Designing a minibinder for a TonB C-terminal domain-containing protein

This site on the TonB C-terminal domain-containing protein from Noviherbaspirillum poses a mixed chemical problem. A strand edge offers backbone hydrogen bonds, while the helix beside it carries nonpolar side chains interspersed with arginines. A binder has to cover greasy surface without stranding those charges away from water. All structures and binding changes here come from a computer model's assessment of the interface, with nothing measured at the bench.

Target sequence: MTRLIPHSESRFSVAVKRTIPLLFALFAVSVHAEAPALPAPFDVRVQLARDVEADERFRTYKTAMIRRSGRHLARTMRACRAIAPAPEQKSVVLIADIEADGRAAAVEVKPDNAIGQCFASGFASARYPKPPAYPGRPGFPVMMKISVAR

Starting binder: MSDLFSLSMVFDISNLTDEEKEKILEELGSKYGITLIEKDGKTYLKLPPNFTDPAFVAVNTFLFQLGKPPKHFIFYEEEEQ

Backbone model:
């Protein structure tokens, strides 16, 4: 028969007293867990953009950016496919920081193939909707997964 | 030679219910030239090969209103005859 520890518990008021300090400690730990500094590795930037995508506070910007990007993305891919070979069924992940004025900065792609490089150049050449401020970074992190399929 | 292909944007809609798929085709299909394709066990919504803002906006608006925004932008390549 398992009697989990608590047979030694004497008073509930003591537990309440201890939980208050623990709540402050958890808050302090959260403060120490900072967003990645710039510059950051590609995989860290991807995870940051995914976290932003899951955050309800930023959903309105993401929706507007996606809806306004389609023509540019389509024209960019058409232009790139006209001058580069069809890729071997690999997705390209693009990450960027959208600055307050809508410029795309720090655009990176993986894998770094001809289609990916061309698409990154086209992505960087447009102006996007002005994003909300994102604390600790000069721009709003975005990620896109793109592929050519047959 | 490379100009003998078309690129159509497609969206994986395998996560839509049959009713949702039927509704999006009913509302948008003939109006924007949008069709369904089945490939590798997945269902895709296919936009016309001449990329148009109205078709793209309509599909993305419909999916966003369902809470199922696109996560992967796929360009489906077909050789022209």
């Amino acid at each position: 028969m398992t009697r989990l520890i608590p047979h030694s518990e004497s008073r509930f008021s003591v537990a309440v007293k201890r939980t208050i300090p623990l709540l402050f400690a958890l808050f302090a730990v959260s403060v120490h867990a900072e967003a990645p500094a710039l510059p950051a590795p590609f995989d860290v930037r991807v995870q940051l953009a995914r976290d932003v995508e899951a955050d309800e506070r930023f959903r309105t910007y993401k929706t507007a950016m996606i809806r306004r990007s389609g023509r540019h993305l389509a024209r960019t891919m058409r232009a790139c496919r006209a001058i580069a070979p069809a890729p071997e069924q690999k997705s390209v992940v693009l990450i960027a920081d959208i600055e307050a004025d809508g410029r795309a900065a720090a655009v990176e792609v993986k894998p770094d193939n001809a289609i990916g490089q061309c698409f990154a150049s086209g992505f960087a050449s447009a102006r996007y909707p002005k994003p909300p401020a994102y604390p600790g970074r000069p721009g709003f992190p975005v990620m896109m997964k793109i592929s050519v399929a047959r | 030679m490379s100009d003998l292909f078309s690129l159509s944007m497609v969206f994986d809609i395998s996560n839509l219910t049959d009713e949702e798929k039927e509704k999006i085709l009913e509302e948008l299909g003939s109006k924007y030239g949008i069709t369904l394709i089945e490939k590798d066990g997945k269902t895709y919504l296919k936009l016309p090969p001449n990329f148009t803002d109205p078709a793209f906006v309509a599909v993305n608006t419909f999916l966003f209103q369902l809470g199922k925004p696109p996560k992967h932008f796929i360009f489906y390549e077909e050789e022209e005859q």

At the start, the binder's fourth strand pairs with the target's strand, making backbone hydrogen bonds from Phe73, Phe75 and Glu77 to target Lys145, Ser147 and Ala149. The binder's second helix and first strand cover the target helix. Each design below is made from the incumbent, meaning the best design so far, and compared with it.

1. H72L/Y76L is predicted to destabilize the complex. In a binder loop, Leu72 still lies against target Lys145 and Ile146 but cannot make the histidine's hydrogen bond to Ser147. On the fourth strand, Leu76 keeps target Ala149 and loses Arg150. This pair alone cannot show which loss matters.

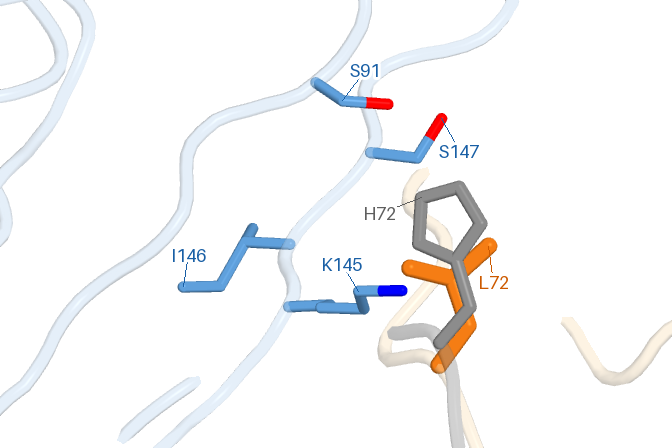
H72L, with the old side chain gray, the new one orange, and target Ser91, Lys145, Ile146 and Ser147 blue. The close-ups each come from a single predicted structure, whose polar contacts are dashed; the text goes by what most predictions agree on, which may be fewer bonds.

2. S8H is strongly disfavored by the calculation. Neither serine nor histidine at this first-strand position makes a lasting contact with the target, so the contacts do not explain the result. The larger ring may disturb the binder's own fold.

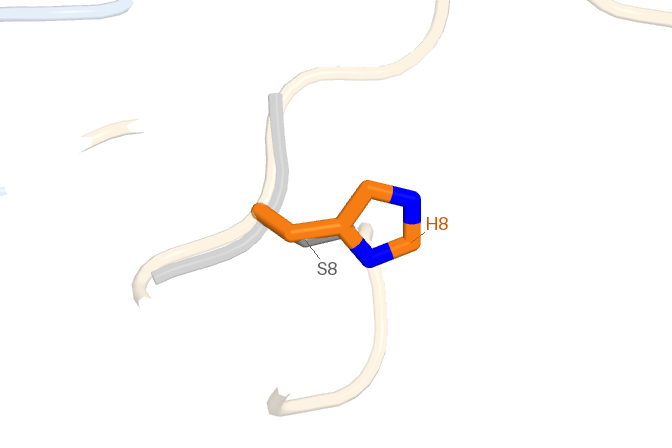
S8H, with no target residue near enough to be drawn.

3. For S2G/P49A, the predicted effect is negative. Both are binder loop positions that previously had no consistent target contact. Gly2 still has none, Ala49 only grazes target Arg78, and binder Leu7 gains a backbone hydrogen bond to that arginine. Added flexibility is a possible cost of either mutation.

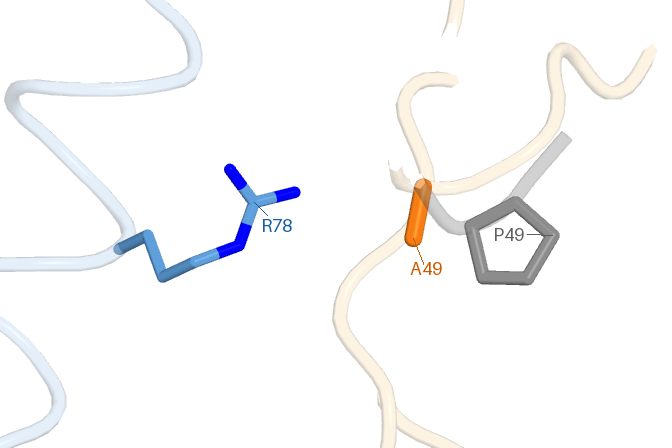
P49A beside target Arg78.

4. F5Y leaves the prediction essentially unchanged. On the first strand, Phe5 rests against target Arg81, whereas the tyrosine hydrogen-bonds to the backbone of target Ala82. This looks like an even trade, and the incumbent stays.

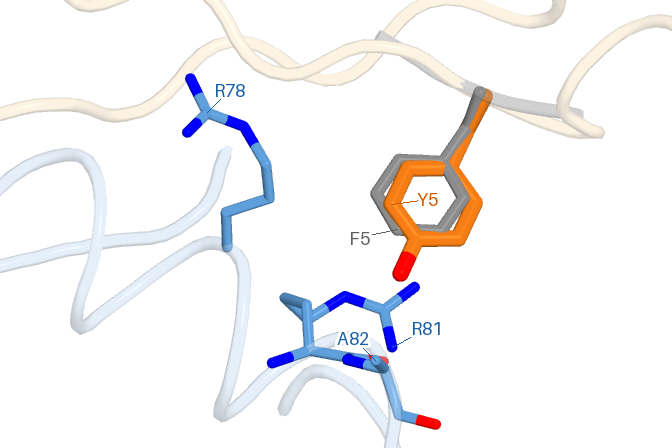
F5Y with target Arg78, Arg81 and Ala82.

5. Y76K is predicted to destabilize the complex greatly. The tyrosine lies across target Ala149 and Arg150, while the lysine touches only Arg150. Placing a positive charge beside that arginine is a plausible cause.

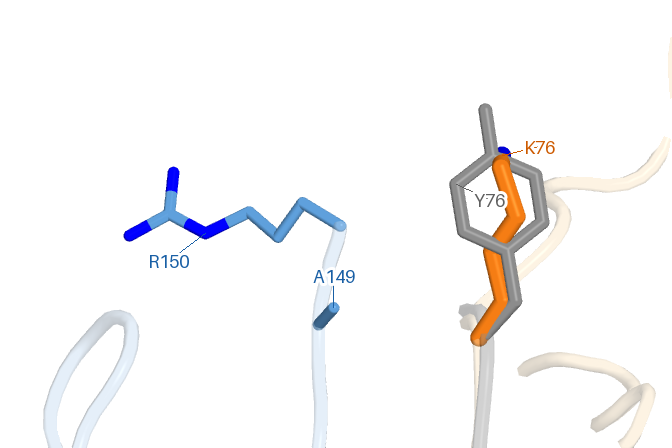
Y76K with target Ala149 and Arg150.

6. P49E/F64E is favored by the calculation and becomes the incumbent. Where the proline had no regular partner, Glu49 forms a salt bridge and a backbone hydrogen bond with target Arg78. On the second helix, Glu64 exchanges the phenylalanine's contact with target Thr63 for a salt bridge to Arg67. Binder Leu7 also gains a backbone hydrogen bond to Arg78. Both acids complement the basic target helix, though neither can be credited separately.

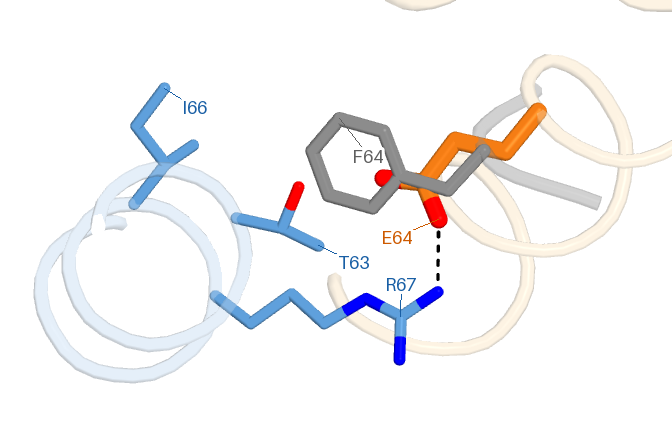
F64E with target Thr63, Ile66 and Arg67.

7. F5Y, now on the new incumbent, has a neutral predicted effect. Phe5 contacts target Arg81 and Ala82, whereas Tyr5 just brushes Arg81. That packing appears to contribute little, and the phenylalanine is kept.

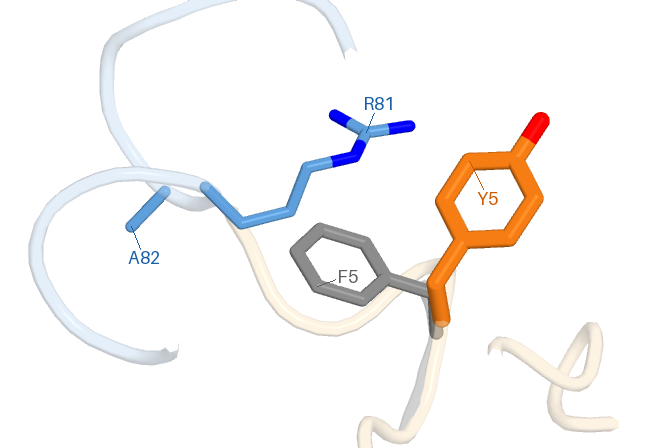
F5Y with target Arg81 and Ala82.

8. The predicted effect of M9R/F51Y is strongly negative. On the first strand, Arg9 keeps the methionine's contact with target Ala74 and adds a hydrogen bond to the backbone of Gly70. However, the binder's loop residue Phe51 had covered target Gly70, Arg71 and Ala74, and Tyr51 holds none of them. The lost cover or the extra positive charge near a basic helix could be responsible.

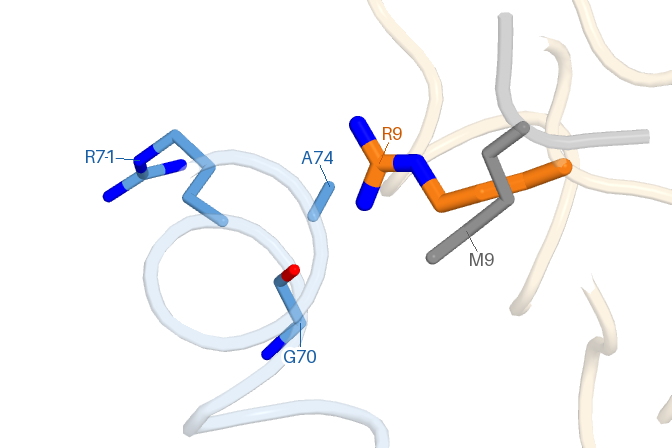
M9R with target Gly70, Arg71 and Ala74.

9. M9N/F56H is heavily disfavored. In the incumbent, Met9 touches target Ala74, and Phe56 on the second helix sits over target Ile66, Arg67 and Gly70. The calculation cannot place the variant reliably, so its contacts are unknown. Making both positions more polar probably removes too much nonpolar packing.

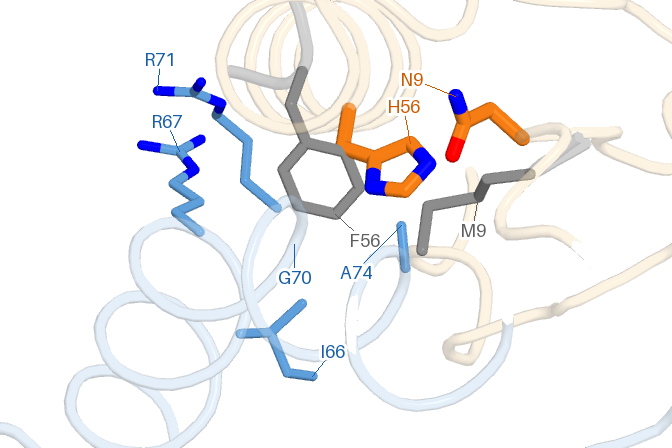
F56H and M9N laid onto the incumbent's pose, with target Ile66, Arg67, Gly70, Arg71 and Ala74.

10. F56Y/E64Y makes little difference to the prediction and is not kept. Tyr56 retains the ring's contacts and adds a hydrogen bond to the backbone of target Ile66. Tyr64 gives up the salt bridge to target Arg67 and leans on Thr63. Both mutations may be harmless, or a gain may cancel a loss.

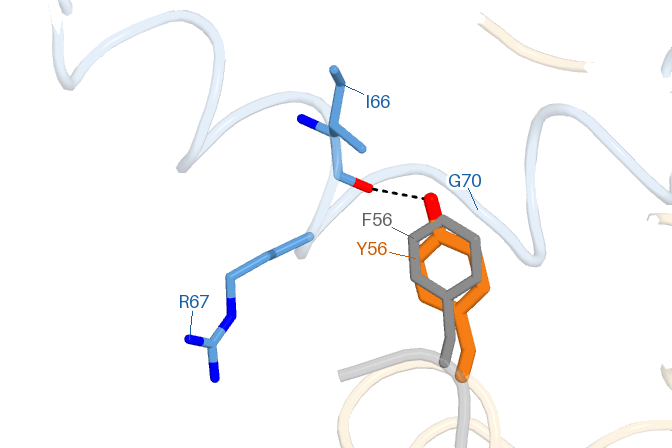
F56Y with target Ile66, Arg67 and Gly70.

11. E49F/F73K is predicted to destabilize the complex severely, and no trustworthy binding arrangement emerges. One mutation removes the acid paired with target Arg78. The other puts a charge where Phe73, on the pairing strand, nestles among target Ile66, Leu73 and Met144. Either could be costly.

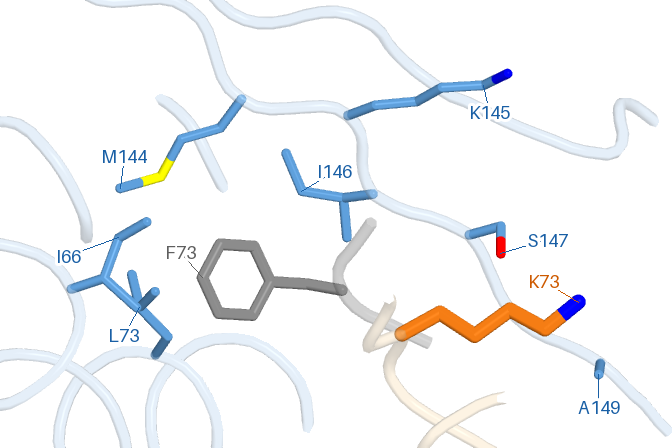
F73K laid onto the incumbent's pose, with target residues including Ile66, Leu73 and Met144.

12. N60I is predicted to stabilize the complex and is carried forward. On the second helix, Asn60 hardly reaches target Ile66 and Arg67, while Ile60 packs against both. The branched hydrocarbon likely extends the nonpolar patch made by binder Phe56, a turn away. The gain comes despite the loss of the backbone hydrogen bond from binder Leu7 to target Arg78.

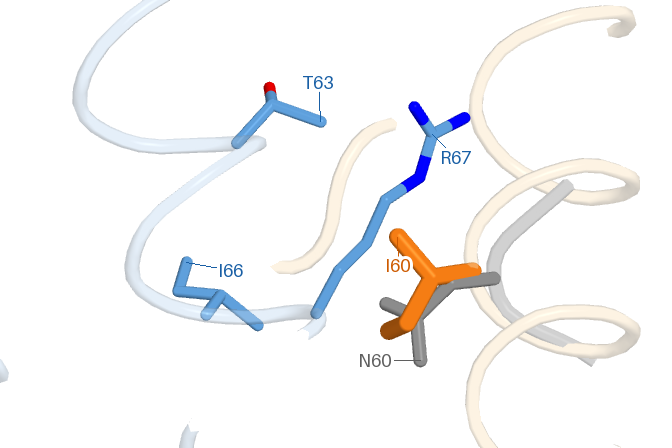
N60I with target Thr63, Ile66 and Arg67.

13. Y76L alone is neither favored nor disfavored, so the tyrosine stays. The leucine keeps target Ala149 and loses Arg150, making that contact look dispensable. This suggests that charge was the trouble in design 5. It also points to H72L in design 1, although the background has since changed.

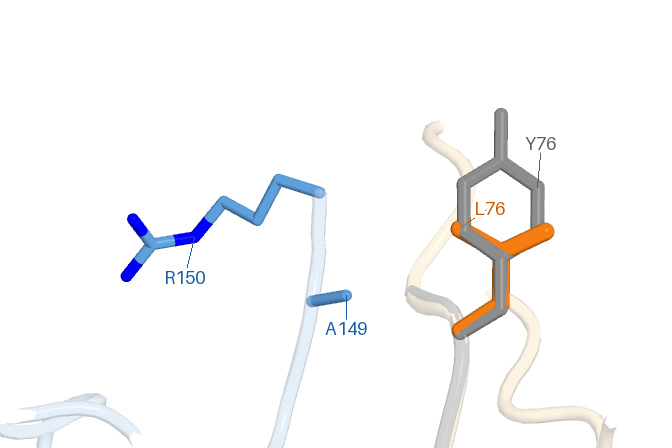
Y76L with target Ala149 and Arg150.

14. The calculation disfavors L7F. On the first strand, Leu7 fits against target Met77 and Arg78, and the phenylalanine reaches Arg81 and Val148 as well. Meanwhile, binder Phe5 loses target Ala82. The ring may be too bulky to sit comfortably, even though it touches more of the target.

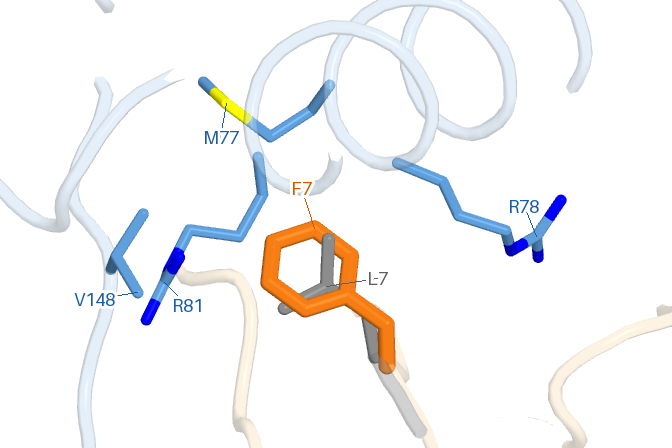
L7F with target Met77, Arg78, Arg81 and Val148.

15. F73D has a large negative predicted effect. Asp73 touches target Lys145 and hydrogen-bonds to Ser147, but the backbone pairing with both is gone, as is the packing against Ile66 and Met144. The binder shifts, with its Leu7 moving from target Arg78 toward Cys80 and Phe119. Phe73 therefore seems to anchor the strand in a nonpolar spot unsuited to a carboxylate.

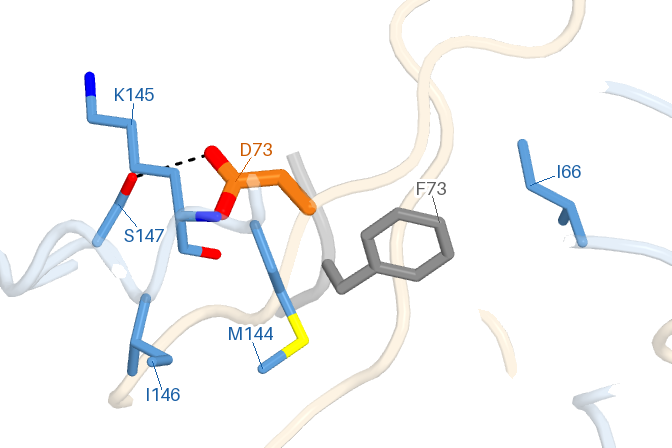
F73D with target Ile66, Met144, Lys145, Ile146 and Ser147.

16. F5Y on this incumbent again produces no clear predicted change and is dropped. The tyrosine gives up the packing against target Arg81 and Ala82 and merely skims the arginine. Elsewhere, binder Glu49 gains a backbone hydrogen bond to target Arg78, and Glu77 a salt bridge to target Arg150, which may compensate.

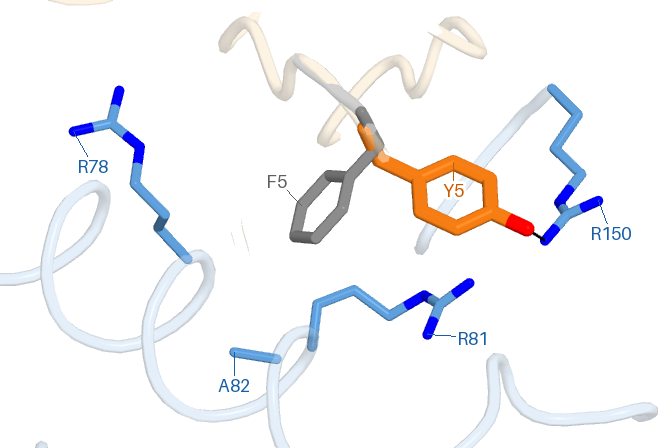
F5Y with target Arg78, Arg81, Ala82 and Arg150.

17. F56Q is predicted to destabilize the complex. The glutamine still touches target Gly70, but replaces the ring's packing against Ile66 and Arg67 with hydrogen bonds to their backbone. A glycine leaves a flat opening on a helix, which a broad ring probably covers better than a flexible amide does.

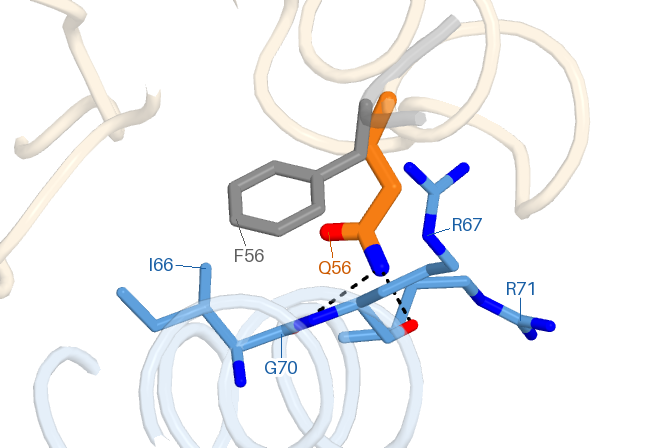
F56Q with target Ile66, Arg67, Gly70 and Arg71.

18. For T61D, the predicted effect is negligible, and the threonine remains. Its hydrogen bond from the second helix to target Arg67 becomes a salt bridge, but binder Glu64 loses its own bridge to that arginine. The acids appear to compete for one partner.

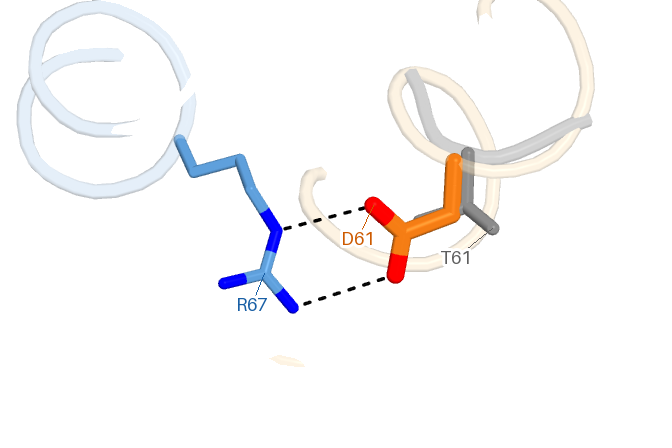
T61D beside target Arg67.

19. K39H comes out level in the calculation and is not adopted. On the second strand, Lys39 lies against target Arg150 and hydrogen-bonds to its backbone, while the histidine makes only glancing contact with Ala149 and Arg150. This peripheral interaction seems to matter little.

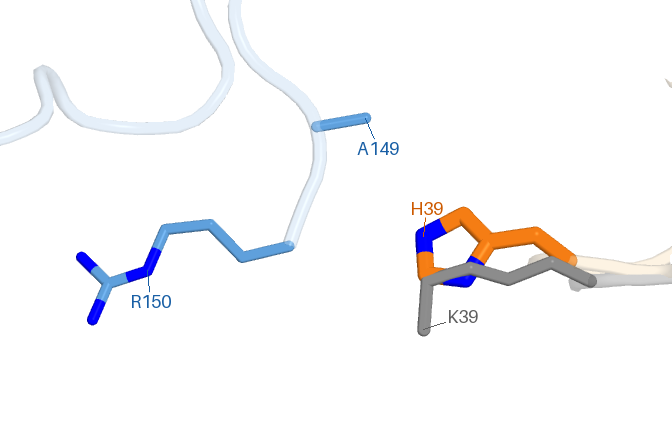
K39H with target Ala149 and Arg150.

The best design overall is design 12, which carries P49E/N60I/F64E. It is favored over the starting binder, and its interface is predicted with confidence.

Final binder: MSDLFSLSMVFDISNLTDEEKEKILEELGSKYGITLIEKDGKTYLKLPENFTDPAFVAVITFLEQLGKPPKHFIFYEEEEQ

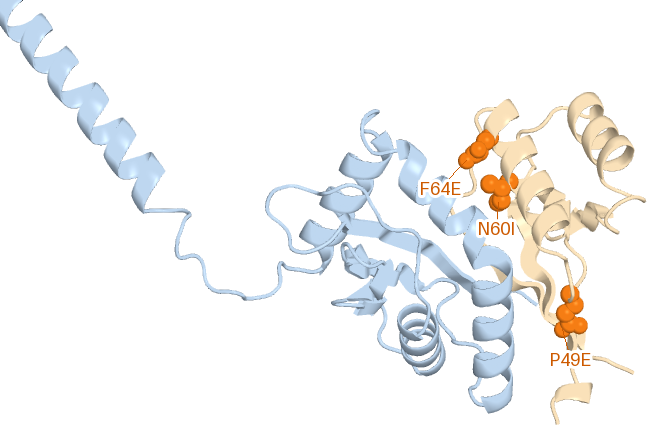
The final complex, with the target pale blue, the binder pale orange, and the P49E/N60I/F64E side chains as orange spheres.

Against this target, the predictions favor a paired strand backed by nonpolar packing. Binder Phe73, Phe75 and Glu77 make the backbone pairing, with Phe73 against target Ile66 and Met144 and Phe75 against target Leu73, Ala74 and Met77. Of these binder positions only 73 was mutated, so the roles of the others rest on modelled contacts. Along the target helix, the calculation prefers phenylalanine or possibly tyrosine at binder position 56, isoleucine over asparagine at 60, and leucine over phenylalanine at 7. Binder Met9, Phe51 and His72 also look worth keeping, though each was changed only as part of a pair.

Around that core, the predictions favor acids that each have their own arginine, as binder Glu49 and Glu64 do with target Arg78 and Arg67. They tolerate tyrosine at binder position 5, histidine at 39, aspartate at 61 and leucine at 76. They disfavor charge at 73, lysine at 76, histidine at 8, and trading the ring at 56 for a polar side chain, even one that adds hydrogen bonds.